The target is the RNA-binding protein KhpA from Desulfobacula phenolica: MAPPLIRRNEFGMKTITKKIVQVLVDEPELVCVTEICGKNISILELQVSKSDVGKVIGKQGRTANALRIILSAVSAKAKKRVVLEIID

The starting binder is an antibody Fv: VH: EVQLVESGGGLVQPGGSLRLSCAASGFIFSRYQMHWVRQAPGKGLEWVAYIIPYFGRAYYADSVKGRFTISADTSKNTAYLQMNSLRAEDTAVYYCARGGTGALNPGTGLDYWGQGTLVTVSS VL: DIQMTQSPSSLSASVGDRVTITCRASQSIDYDLAWYQQKPGKAPKLLIYSDFILQSGVPSRFSGSRSGTDFTLTISSLQPEDFATYYCQQNYAVPYTFGQGTKVEIK

Modelled complex:
Amino acid sequence: MAPPLIRRNEFGMKTITKKIVQVLVDEPELVCVTEICGKNISILELQVSKSDVGKVIGKQGRTANALRIILSAVSAKAKKRVVLEIID
Amino acid sequence: EVQLVESGGGLVQPGGSLRLSCAASGFIFSRYQMHWVRQAPGKGLEWVAYIIPYFGRAYYADSVKGRFTISADTSKNTAYLQMNSLRAEDTAVYYCARGGTGALNPGTGLDYWGQGTLVTVSS
Amino acid sequence: DIQMTQSPSSLSASVGDRVTITCRASQSIDYDLAWYQQKPGKAPKLLIYSDFILQSGVPSRFSGSRSGTDFTLTISSLQPEDFATYYCQQNYAVPYTFGQGTKVEIK
Repeated sequence: MAPPLIRRNEFGMKTITKKIVQVLVDEPELVCVTEICGKNISILELQVSKSDVGKVIGKQGRTANALRIILSAVSAKAKKRVVLEIID
Repeated sequence: EVQLVESGGGLVQPGGSLRLSCAASGFIFSRYQMHWVRQAPGKGLEWVAYIIPYFGRAYYADSVKGRFTISADTSKNTAYLQMNSLRAEDTAVYYCARGGTGALNPGTGLDYWGQGTLVTVSS
Repeated sequence: DIQMTQSPSSLSASVGDRVTITCRASQSIDYDLAWYQQKPGKAPKLLIYSDFILQSGVPSRFSGSRSGTDFTLTISSLQPEDFATYYCQQNYAVPYTFGQGTKVEIK
């Protein structure tokens, strides 16, 4: 039996968030994204090491806002509303 | 060698409380997801809760939310499940199980399981 | 909640048979499906994670595959030690739901 084919357009919101955040932080092994199913809205809860929280938020929240904009655009394409929460 | 050992099961009346313990060894306890999964007699598996001890944030199945509290004590390498307002439908074998670290794909599954501890809720 | 619908609920097979168990998710779950084996009186044992990756120590006769939201566990040549109940689980979104199980019995 041949192995299944990997389809690149099947990345979920958790995976996208995790990949982006792992590039931003000093401790990528402590990046955790948990998706919580809601009826019409899913919540992505992002946790990083305490020393990395500032890197994810960025000066005046600019990095976190950019991440939310990207995820908003991706979630509109996927017909699923997703809200990012950064848990300190 | 990874080991998980549950304890604290027993017979309890409806409305009662019970605390389960999961003693862990053989890995960096604080970084792994710790889960509780239950199985009613003759029935399938039901996910109950998980926590990553490093972060302390907990997640629950709707059937137990508000009644059960998962917690962890990293100094003792032990996870707990505090069960309050117990009901007959909570009767099950309760397993603790280890999930992946935060860095691993969340789809790593539950790779190590304890032996289970029986909770019976009966009047 | 993401429902995991497993089929069949039971099957009878002979040693050497090819066995296929399916699991359908009620929505997309990324690459976050696991398969477990459970024998009576024992804790479940992880077989496959991330849809198709064999856990260490699991025989190569076990394999996983997917098509959209349909997932398949295949045992290429059933052995006597494979008579057990099998469960799928999604670990994409809380709550991390299991299928109802498939009991594989000796014919």

Binder residues are marked HC (heavy chain) or LC (light chain) and numbered sequentially along each chain, while unmarked residues belong to the target. All structures and binding effects here are predicted, not measured.

The site spans strands, helices and loops of KhpA. At the start, the second HC binding loop covers Leu30 and the strand residues Cys32, Thr34, Glu45 and Gln47, while the third reaches the helical Lys18 and Glu29. The LC meets Gly12, Lys14 and Thr15, and LC Val94 pairs its backbone with those of Glu35 and Cys37.

Trial 1. LC Ala93 rests against Glu35. What happens on changing LC alanine 93 to tyrosine?

Result: The design ranks higher, and the mutation is kept. The ring packs against Cys37 as well as Glu35, and neighboring LC Tyr92 gains hydrogen bonds to the backbone of Met13 and Lys14. The larger side chain probably covers the strand better and helps seat the loop.

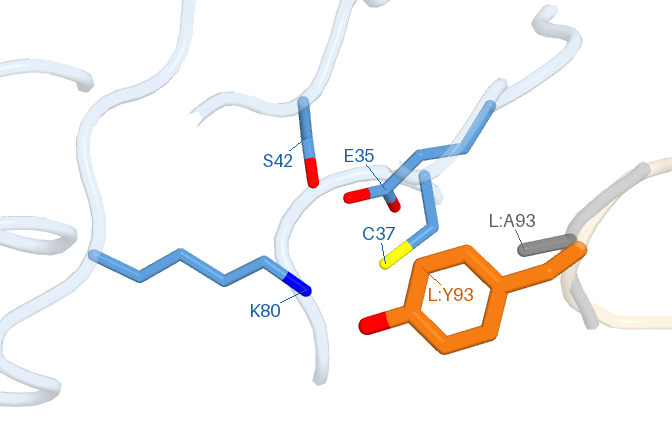
LC alanine 93 to tyrosine, with the old side chain gray, the new one orange, and target Glu35, Cys37, Ser42 and Lys80 blue. Each close-up shows one of several predicted models, with close polar atoms joined by dashes; the text counts only contacts that most of the models share.

Trial 2. HC Tyr59 lies across Thr34, Ile36 and Glu45, hydrogen bonding to the last. LC Tyr31 grazes Arg8 and Glu10, and LC Tyr93 covers Glu35 and Cys37. What if we change HC tyrosine 59 to leucine, LC tyrosine 31 to tryptophan and LC tyrosine 93 to arginine?

Result: This ranks far lower than the best design so far and is dropped. The complex cannot be modelled reliably, so no contacts explain the fall.

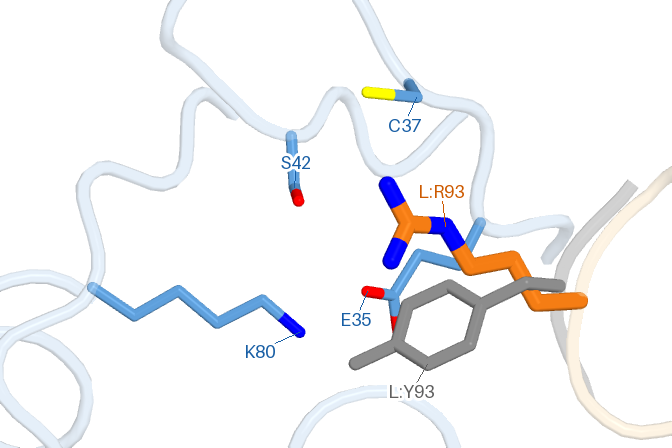
LC tyrosine 93 to arginine, beside target Glu35, Cys37, Ser42 and Lys80.

Trial 3. LC Asp30 hydrogen bonds to Thr15 and the backbone of Gly12, while LC Asp51 has no lasting target contact. How does the design fare with LC aspartate 30 to tyrosine and LC aspartate 51 to alanine?

Result: It ranks higher, and both mutations carry forward. LC Tyr30 lies along the loop of Glu10, Phe11 and Gly12, and framework residue LC Arg66 gains a salt bridge to Glu10. LC Ala51 finds no partner. Added packing and less negative charge near Glu10 may both help, but the mutations' shares cannot be separated.

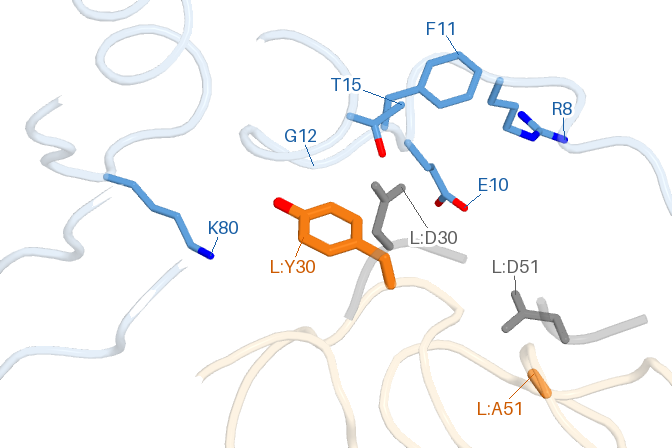
LC aspartate 30 to tyrosine and LC aspartate 51 to alanine, with target Arg8, Glu10, Phe11, Gly12 and Thr15.

Trial 4. HC Leu104 only brushes Lys18. What comes of changing HC leucine 104 to glycine?

Result: The ranking is about level, so the leucine stays. The glycine backbone hydrogen bonds to Lys18, suggesting that this position can engage the helix without a side chain.

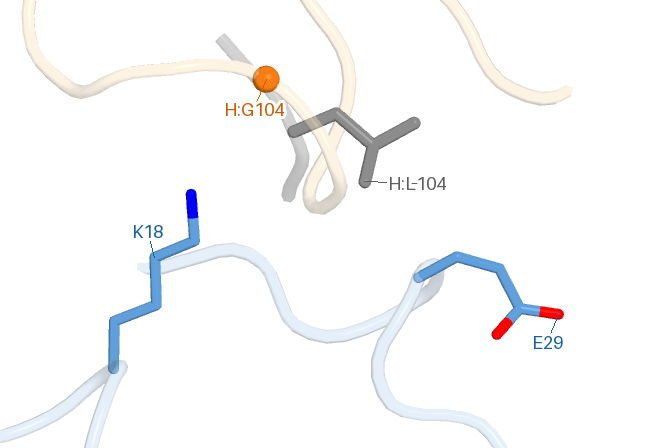
HC leucine 104 to glycine, near target Lys18 and Glu29.

Trial 5. LC Tyr30 covers Glu10 through Gly12. LC Tyr92 nestles against Gly12, Lys14 and Glu35, with hydrogen bonds to Met13, Lys14 and Glu35. LC Tyr93, on Glu35 and Cys37, now also hydrogen bonds to Lys80. What follows from LC tyrosine 30 to proline, LC tyrosine 92 to phenylalanine and LC tyrosine 93 to tryptophan?

Result: The variant ranks far lower and is set aside. Its placement on the target is uncertain. Proline restricts the backbone, phenylalanine lacks a hydroxyl and tryptophan adds bulk, any of which might disturb the fit.

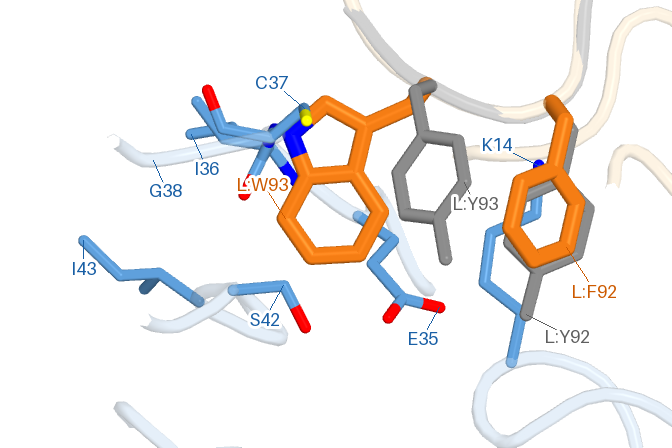
LC tyrosine 92 to phenylalanine and LC tyrosine 93 to tryptophan, overlaid on the earlier pose with target Lys14, Glu35, Ile36 and Cys37.

Trial 6. HC Tyr54 touches Leu30, HC Phe55 sits on Cys32, Gln47 and Val48, and LC Tyr30 lines the Glu10 loop. Where does a design land with HC tyrosine 54 to valine, HC phenylalanine 55 to tryptophan and LC tyrosine 30 to aspartate?

Result: It ranks far lower, and none of these is kept. HC Trp55 adds contact with Leu30 and a hydrogen bond to the Val48 backbone, but HC Val54 loses the target. LC Asp30 recovers its original hydrogen bonds while packing only against Phe11. Losing the tyrosine rings may outweigh the gains.

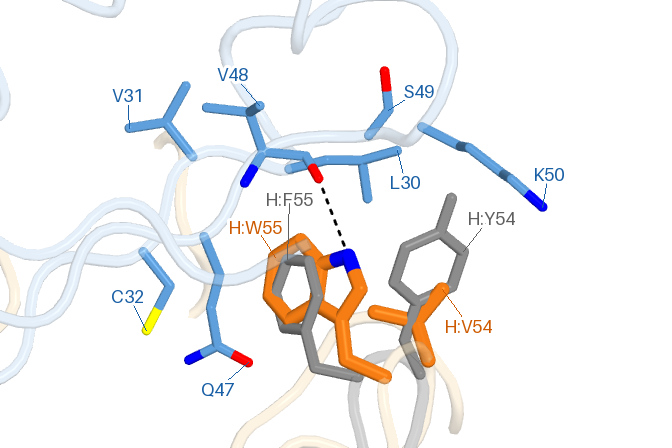
HC phenylalanine 55 to tryptophan and HC tyrosine 54 to valine, with target Leu30, Cys32, Gln47 and Val48.

Trial 7. LC Tyr92 links Met13 and Lys14 with Glu35, and LC Tyr93 meets Glu35, Cys37 and Lys80. What about LC tyrosine 92 to phenylalanine with LC tyrosine 93 to arginine?

Result: The pair ranks far lower, so both tyrosines remain. LC Phe92 still touches Glu35 and bonds to Lys14 through its own backbone, but the hydroxyl's hydrogen bonds are gone. LC Arg93 lies along the strand and hydrogen bonds to Ser42, yet brings positive charge close to Lys80. HC Tyr59 also stops packing against Glu45. Lost bonds and charge repulsion are both plausible causes.

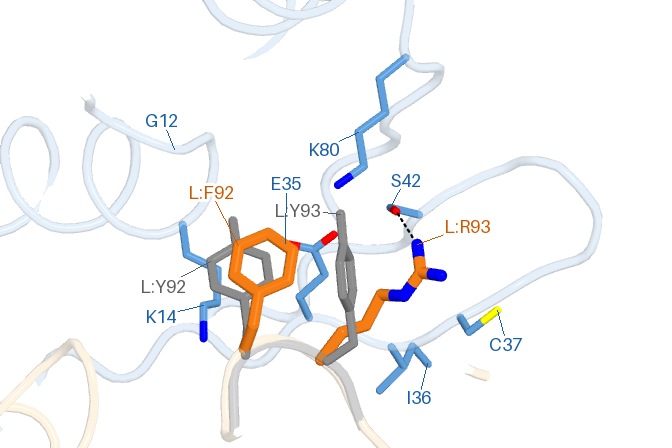
LC tyrosine 93 to arginine and LC tyrosine 92 to phenylalanine, with target Lys14, Glu35, Cys37, Ser42 and Lys80.

Trial 8. HC Tyr59 hydrogen bonds to Glu45, LC Tyr30 rests on the Glu10 loop, and LC Asp32 forms a salt bridge with Lys14. What is the effect of HC tyrosine 59 to phenylalanine, LC tyrosine 30 to glutamine and LC aspartate 32 to glycine?

Result: Ranking far lower, this variant is discarded. No dependable pose emerges, so we cannot tell whether the missing hydroxyl, ring or charge matters most.

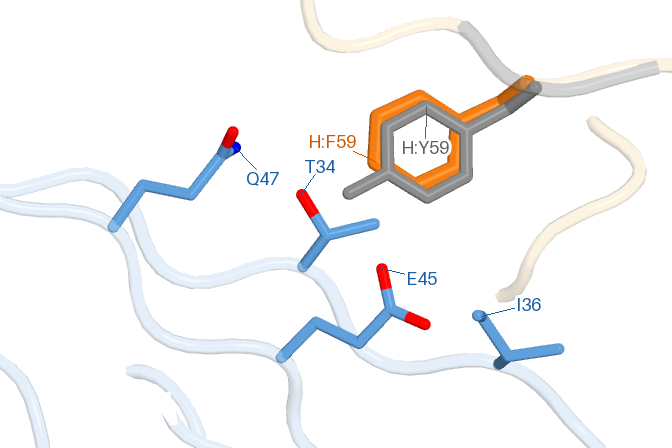
HC tyrosine 59 to phenylalanine, overlaid on the earlier pose with target Thr34, Ile36, Glu45 and Gln47.

Trial 9. HC Phe55 presses against Cys32, Gln47 and Val48. What does adding a hydroxyl do, through HC phenylalanine 55 to tyrosine?

Result: The design ranks lower, and phenylalanine stays. Tyrosine keeps the packing and adds hydrogen bonds to the backbone of Leu30 and Ser49, so the contacts do not explain the drop. Perhaps these bonds fail to repay the cost of stripping water from the hydroxyl.

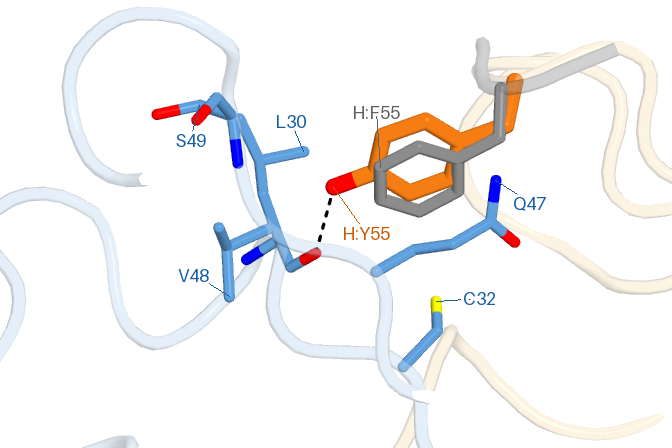
HC phenylalanine 55 to tyrosine, among target Leu30, Cys32, Gln47, Val48 and Ser49.

Trial 10. HC Phe55 covers Cys32, Gln47 and Val48, and HC Tyr59 covers Thr34, Ile36 and Glu45. How do HC phenylalanine 55 to lysine and HC tyrosine 59 to phenylalanine fare together?

Result: They rank far lower and are not adopted. The binder has no clear position on the target. Putting a charge where a ring packed could be costly, as could removing the hydrogen bond to Glu45.

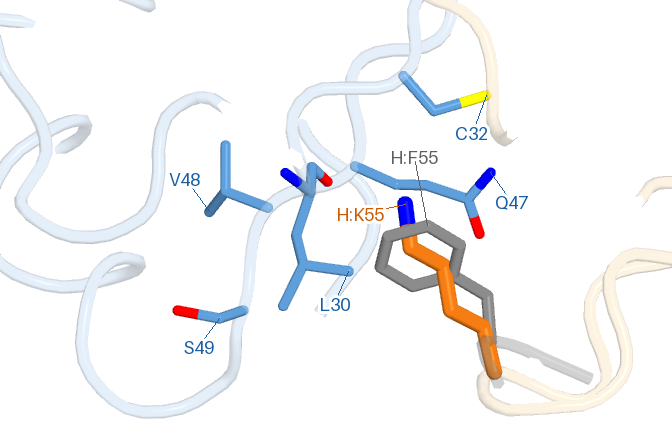
HC phenylalanine 55 to lysine, overlaid on the earlier pose with target Leu30, Cys32, Gln47 and Val48.

Trial 11. HC Phe55 occupies the Cys32 patch, while LC Tyr93 contacts Glu35, Cys37 and Lys80. What if HC phenylalanine 55 to tyrosine accompanies LC tyrosine 93 to valine?

Result: The combination ranks far lower, leaving the best design so far unchanged. There is no trustworthy model of its contacts. Since the HC mutation alone costs less, valine probably adds to the loss, perhaps by covering less of the strand.

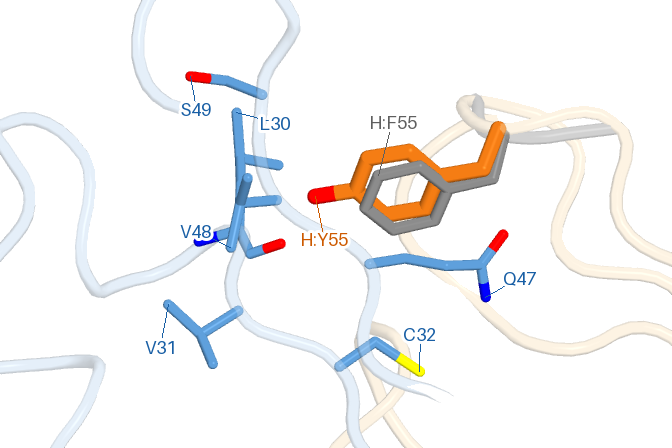
HC phenylalanine 55 to tyrosine, overlaid on the earlier pose with target Leu30, Val31, Cys32, Gln47 and Val48.

Trial 12. LC Tyr92 hydrogen bonds to Met13, Lys14 and Glu35, and LC Tyr93 to Lys80. What happens with LC tyrosine 92 to arginine and LC tyrosine 93 to serine?

Result: This design ranks far lower and is dropped. LC Arg92 forms a salt bridge with Glu35 but gives up the bonds to the Met13 and Lys14 backbone. LC Ser93 touches Glu35 and Cys37 without bonding to Lys80, and the bridge from LC Asp32 to Lys14 disappears. The new charge pair apparently cannot replace that network.

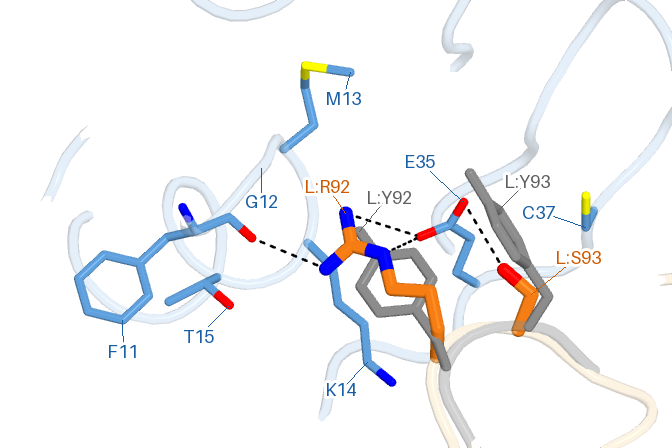
LC tyrosine 92 to arginine and LC tyrosine 93 to serine, with target Gly12, Met13, Lys14, Glu35 and Cys37.

Trial 13. HC Tyr54 leans on Leu30, while HC Arg57 makes a salt bridge with Glu45 and touches Gln47 and Ile87. How does the design respond to HC tyrosine 54 to leucine and HC arginine 57 to methionine?

Result: It ranks far lower, and neither mutation is retained. The pose is too uncertain to interpret. Methionine cannot balance the charge of Glu45, a possible cause, though the lost ring may matter too.

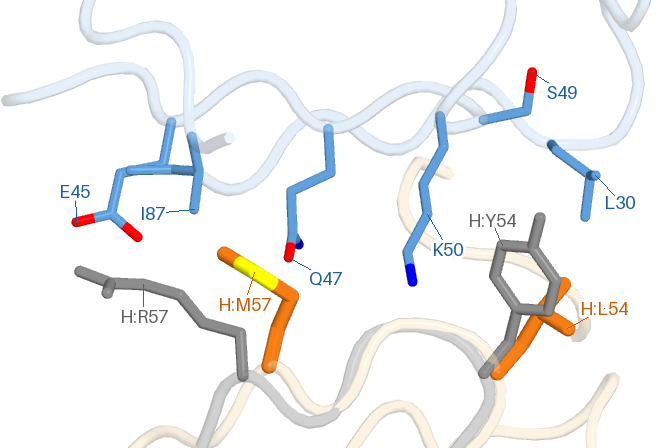
HC arginine 57 to methionine and HC tyrosine 54 to leucine, overlaid on the earlier pose with target Leu30, Glu45, Gln47 and Ile87.

Trial 14. HC Phe55 sits on Cys32, Gln47 and Val48, HC Leu104 skims Lys18, and LC Phe52 has no stable target partner. What comes of HC phenylalanine 55 to tyrosine, HC leucine 104 to glycine and LC phenylalanine 52 to aspartate?

Result: The variant ranks higher and becomes the best design so far. HC Tyr55 and HC Gly104 make the hydrogen bonds seen earlier, and LC Asp52 forms a salt bridge with Arg8. On their own, the HC mutations rank lower and level respectively, so the aspartate is the likeliest source of the gain. It is not tested alone, however, and the mutations may cooperate.

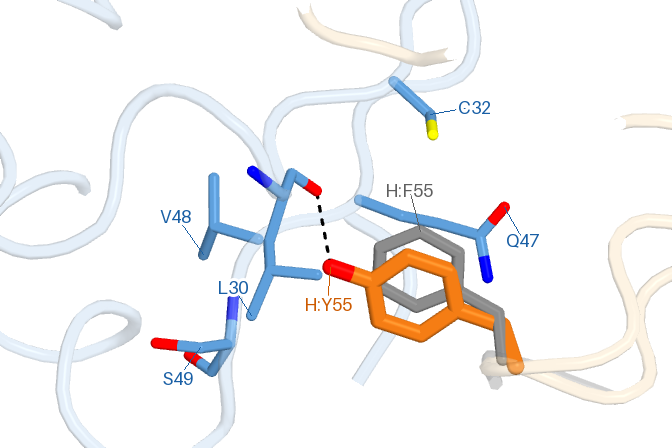
HC phenylalanine 55 to tyrosine, beside target Leu30, Cys32, Gln47, Val48 and Ser49.

Trial 15. HC Tyr59 spans Thr34, Ile36 and Glu45, and LC Tyr93 rests on Glu35 and Cys37. Where do HC tyrosine 59 to arginine and LC tyrosine 93 to phenylalanine take the design?

Result: It ranks lower, so the tyrosines stay. LC Phe93 preserves the packing, whereas HC Arg59 trades its packing for a salt bridge to Glu45. HC Gly102 gains a backbone hydrogen bond with Glu29, but packing is lost between HC Arg57 and Gln47 and between LC Tyr31 and Arg7. Reduced packing may explain the drop, though neither mutation is isolated.

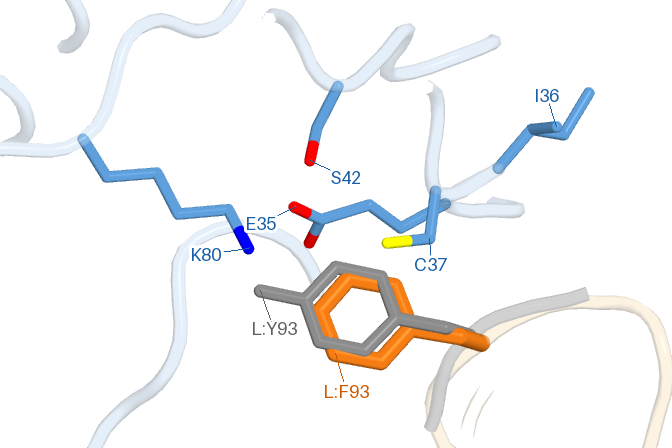
LC tyrosine 93 to phenylalanine, with target Glu35, Ile36, Cys37, Ser42 and Lys80.

Trial 16. HC Leu110 makes no consistent contact with the target. What does HC leucine 110 to phenylalanine do?

Result: The ranking barely moves, and the leucine is kept. HC Phe110 does not reach the target either, and a new contact between LC Val94 and Thr34 brings no evident benefit.

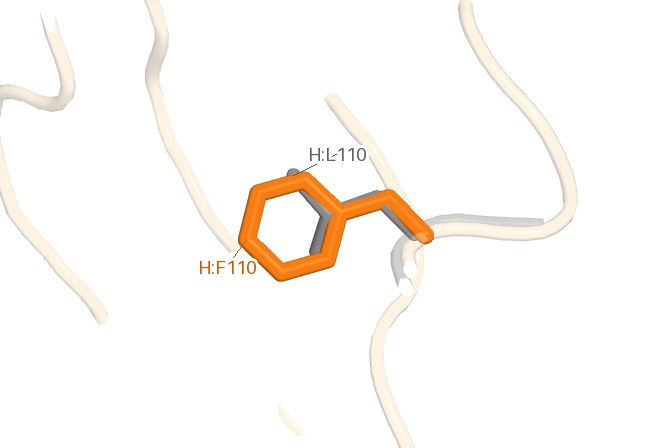
HC leucine 110 to phenylalanine, with no target residue near enough to be drawn.

The overall best design comes from trial 14. It ranks far higher than the start, and its interface is predicted with confidence. Its HC carries phenylalanine 55 to tyrosine and leucine 104 to glycine. Its LC carries aspartate 30 to tyrosine, aspartate 51 to alanine, phenylalanine 52 to aspartate and alanine 93 to tyrosine.

Its sequence is: VH: EVQLVESGGGLVQPGGSLRLSCAASGFIFSRYQMHWVRQAPGKGLEWVAYIIPYYGRAYYADSVKGRFTISADTSKNTAYLQMNSLRAEDTAVYYCARGGTGAGNPGTGLDYWGQGTLVTVSS VL: DIQMTQSPSSLSASVGDRVTITCRASQSIYYDLAWYQQKPGKAPKLLIYSADILQSGVPSRFSGSRSGTDFTLTISSLQPEDFATYYCQQNYYVPYTFGQGTKVEIK

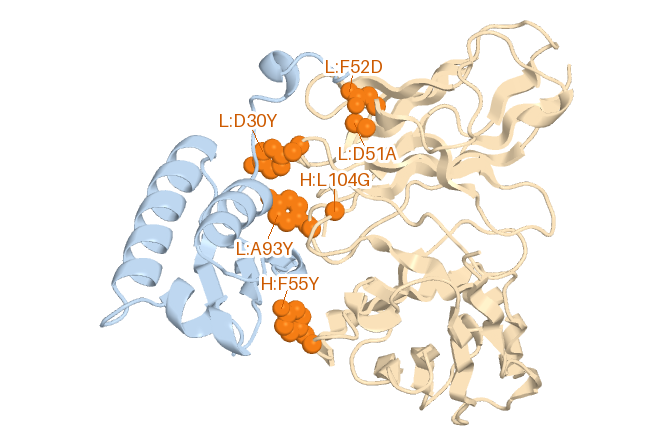
The final complex, with the target pale blue, the binder pale orange and the side chains that differ from the start as orange spheres.

Against KhpA, the predictions favor aromatic rings laid over the strands and nearby residues: HC Tyr59 on Thr34, Ile36 and Glu45, HC Tyr54 on Leu30, LC Tyr93 on Glu35 and Cys37, and LC Tyr30 on the Glu10 loop. LC Tyr92 contributes both ring and hydroxyl between Lys14 and Glu35. HC position 55 suits phenylalanine, with tyrosine favored only alongside HC Gly104 and LC Asp52.

Around these rings, the favored design matches charges, pairing HC Arg57 with Glu45, LC Asp32 with Lys14, LC Asp52 with Arg8 and LC Arg66 with Glu10. Backbone hydrogen bonds come from LC Val94 and from HC position 104, which appears to need no side chain.

The predictions disfavor trading the interface rings for small or charged residues, even when a salt bridge results. They also caution against removing the hydroxyls of HC Tyr59 and LC Tyr92 or placing positive charge beside Lys80, although all these warnings rest on mutations made in combination.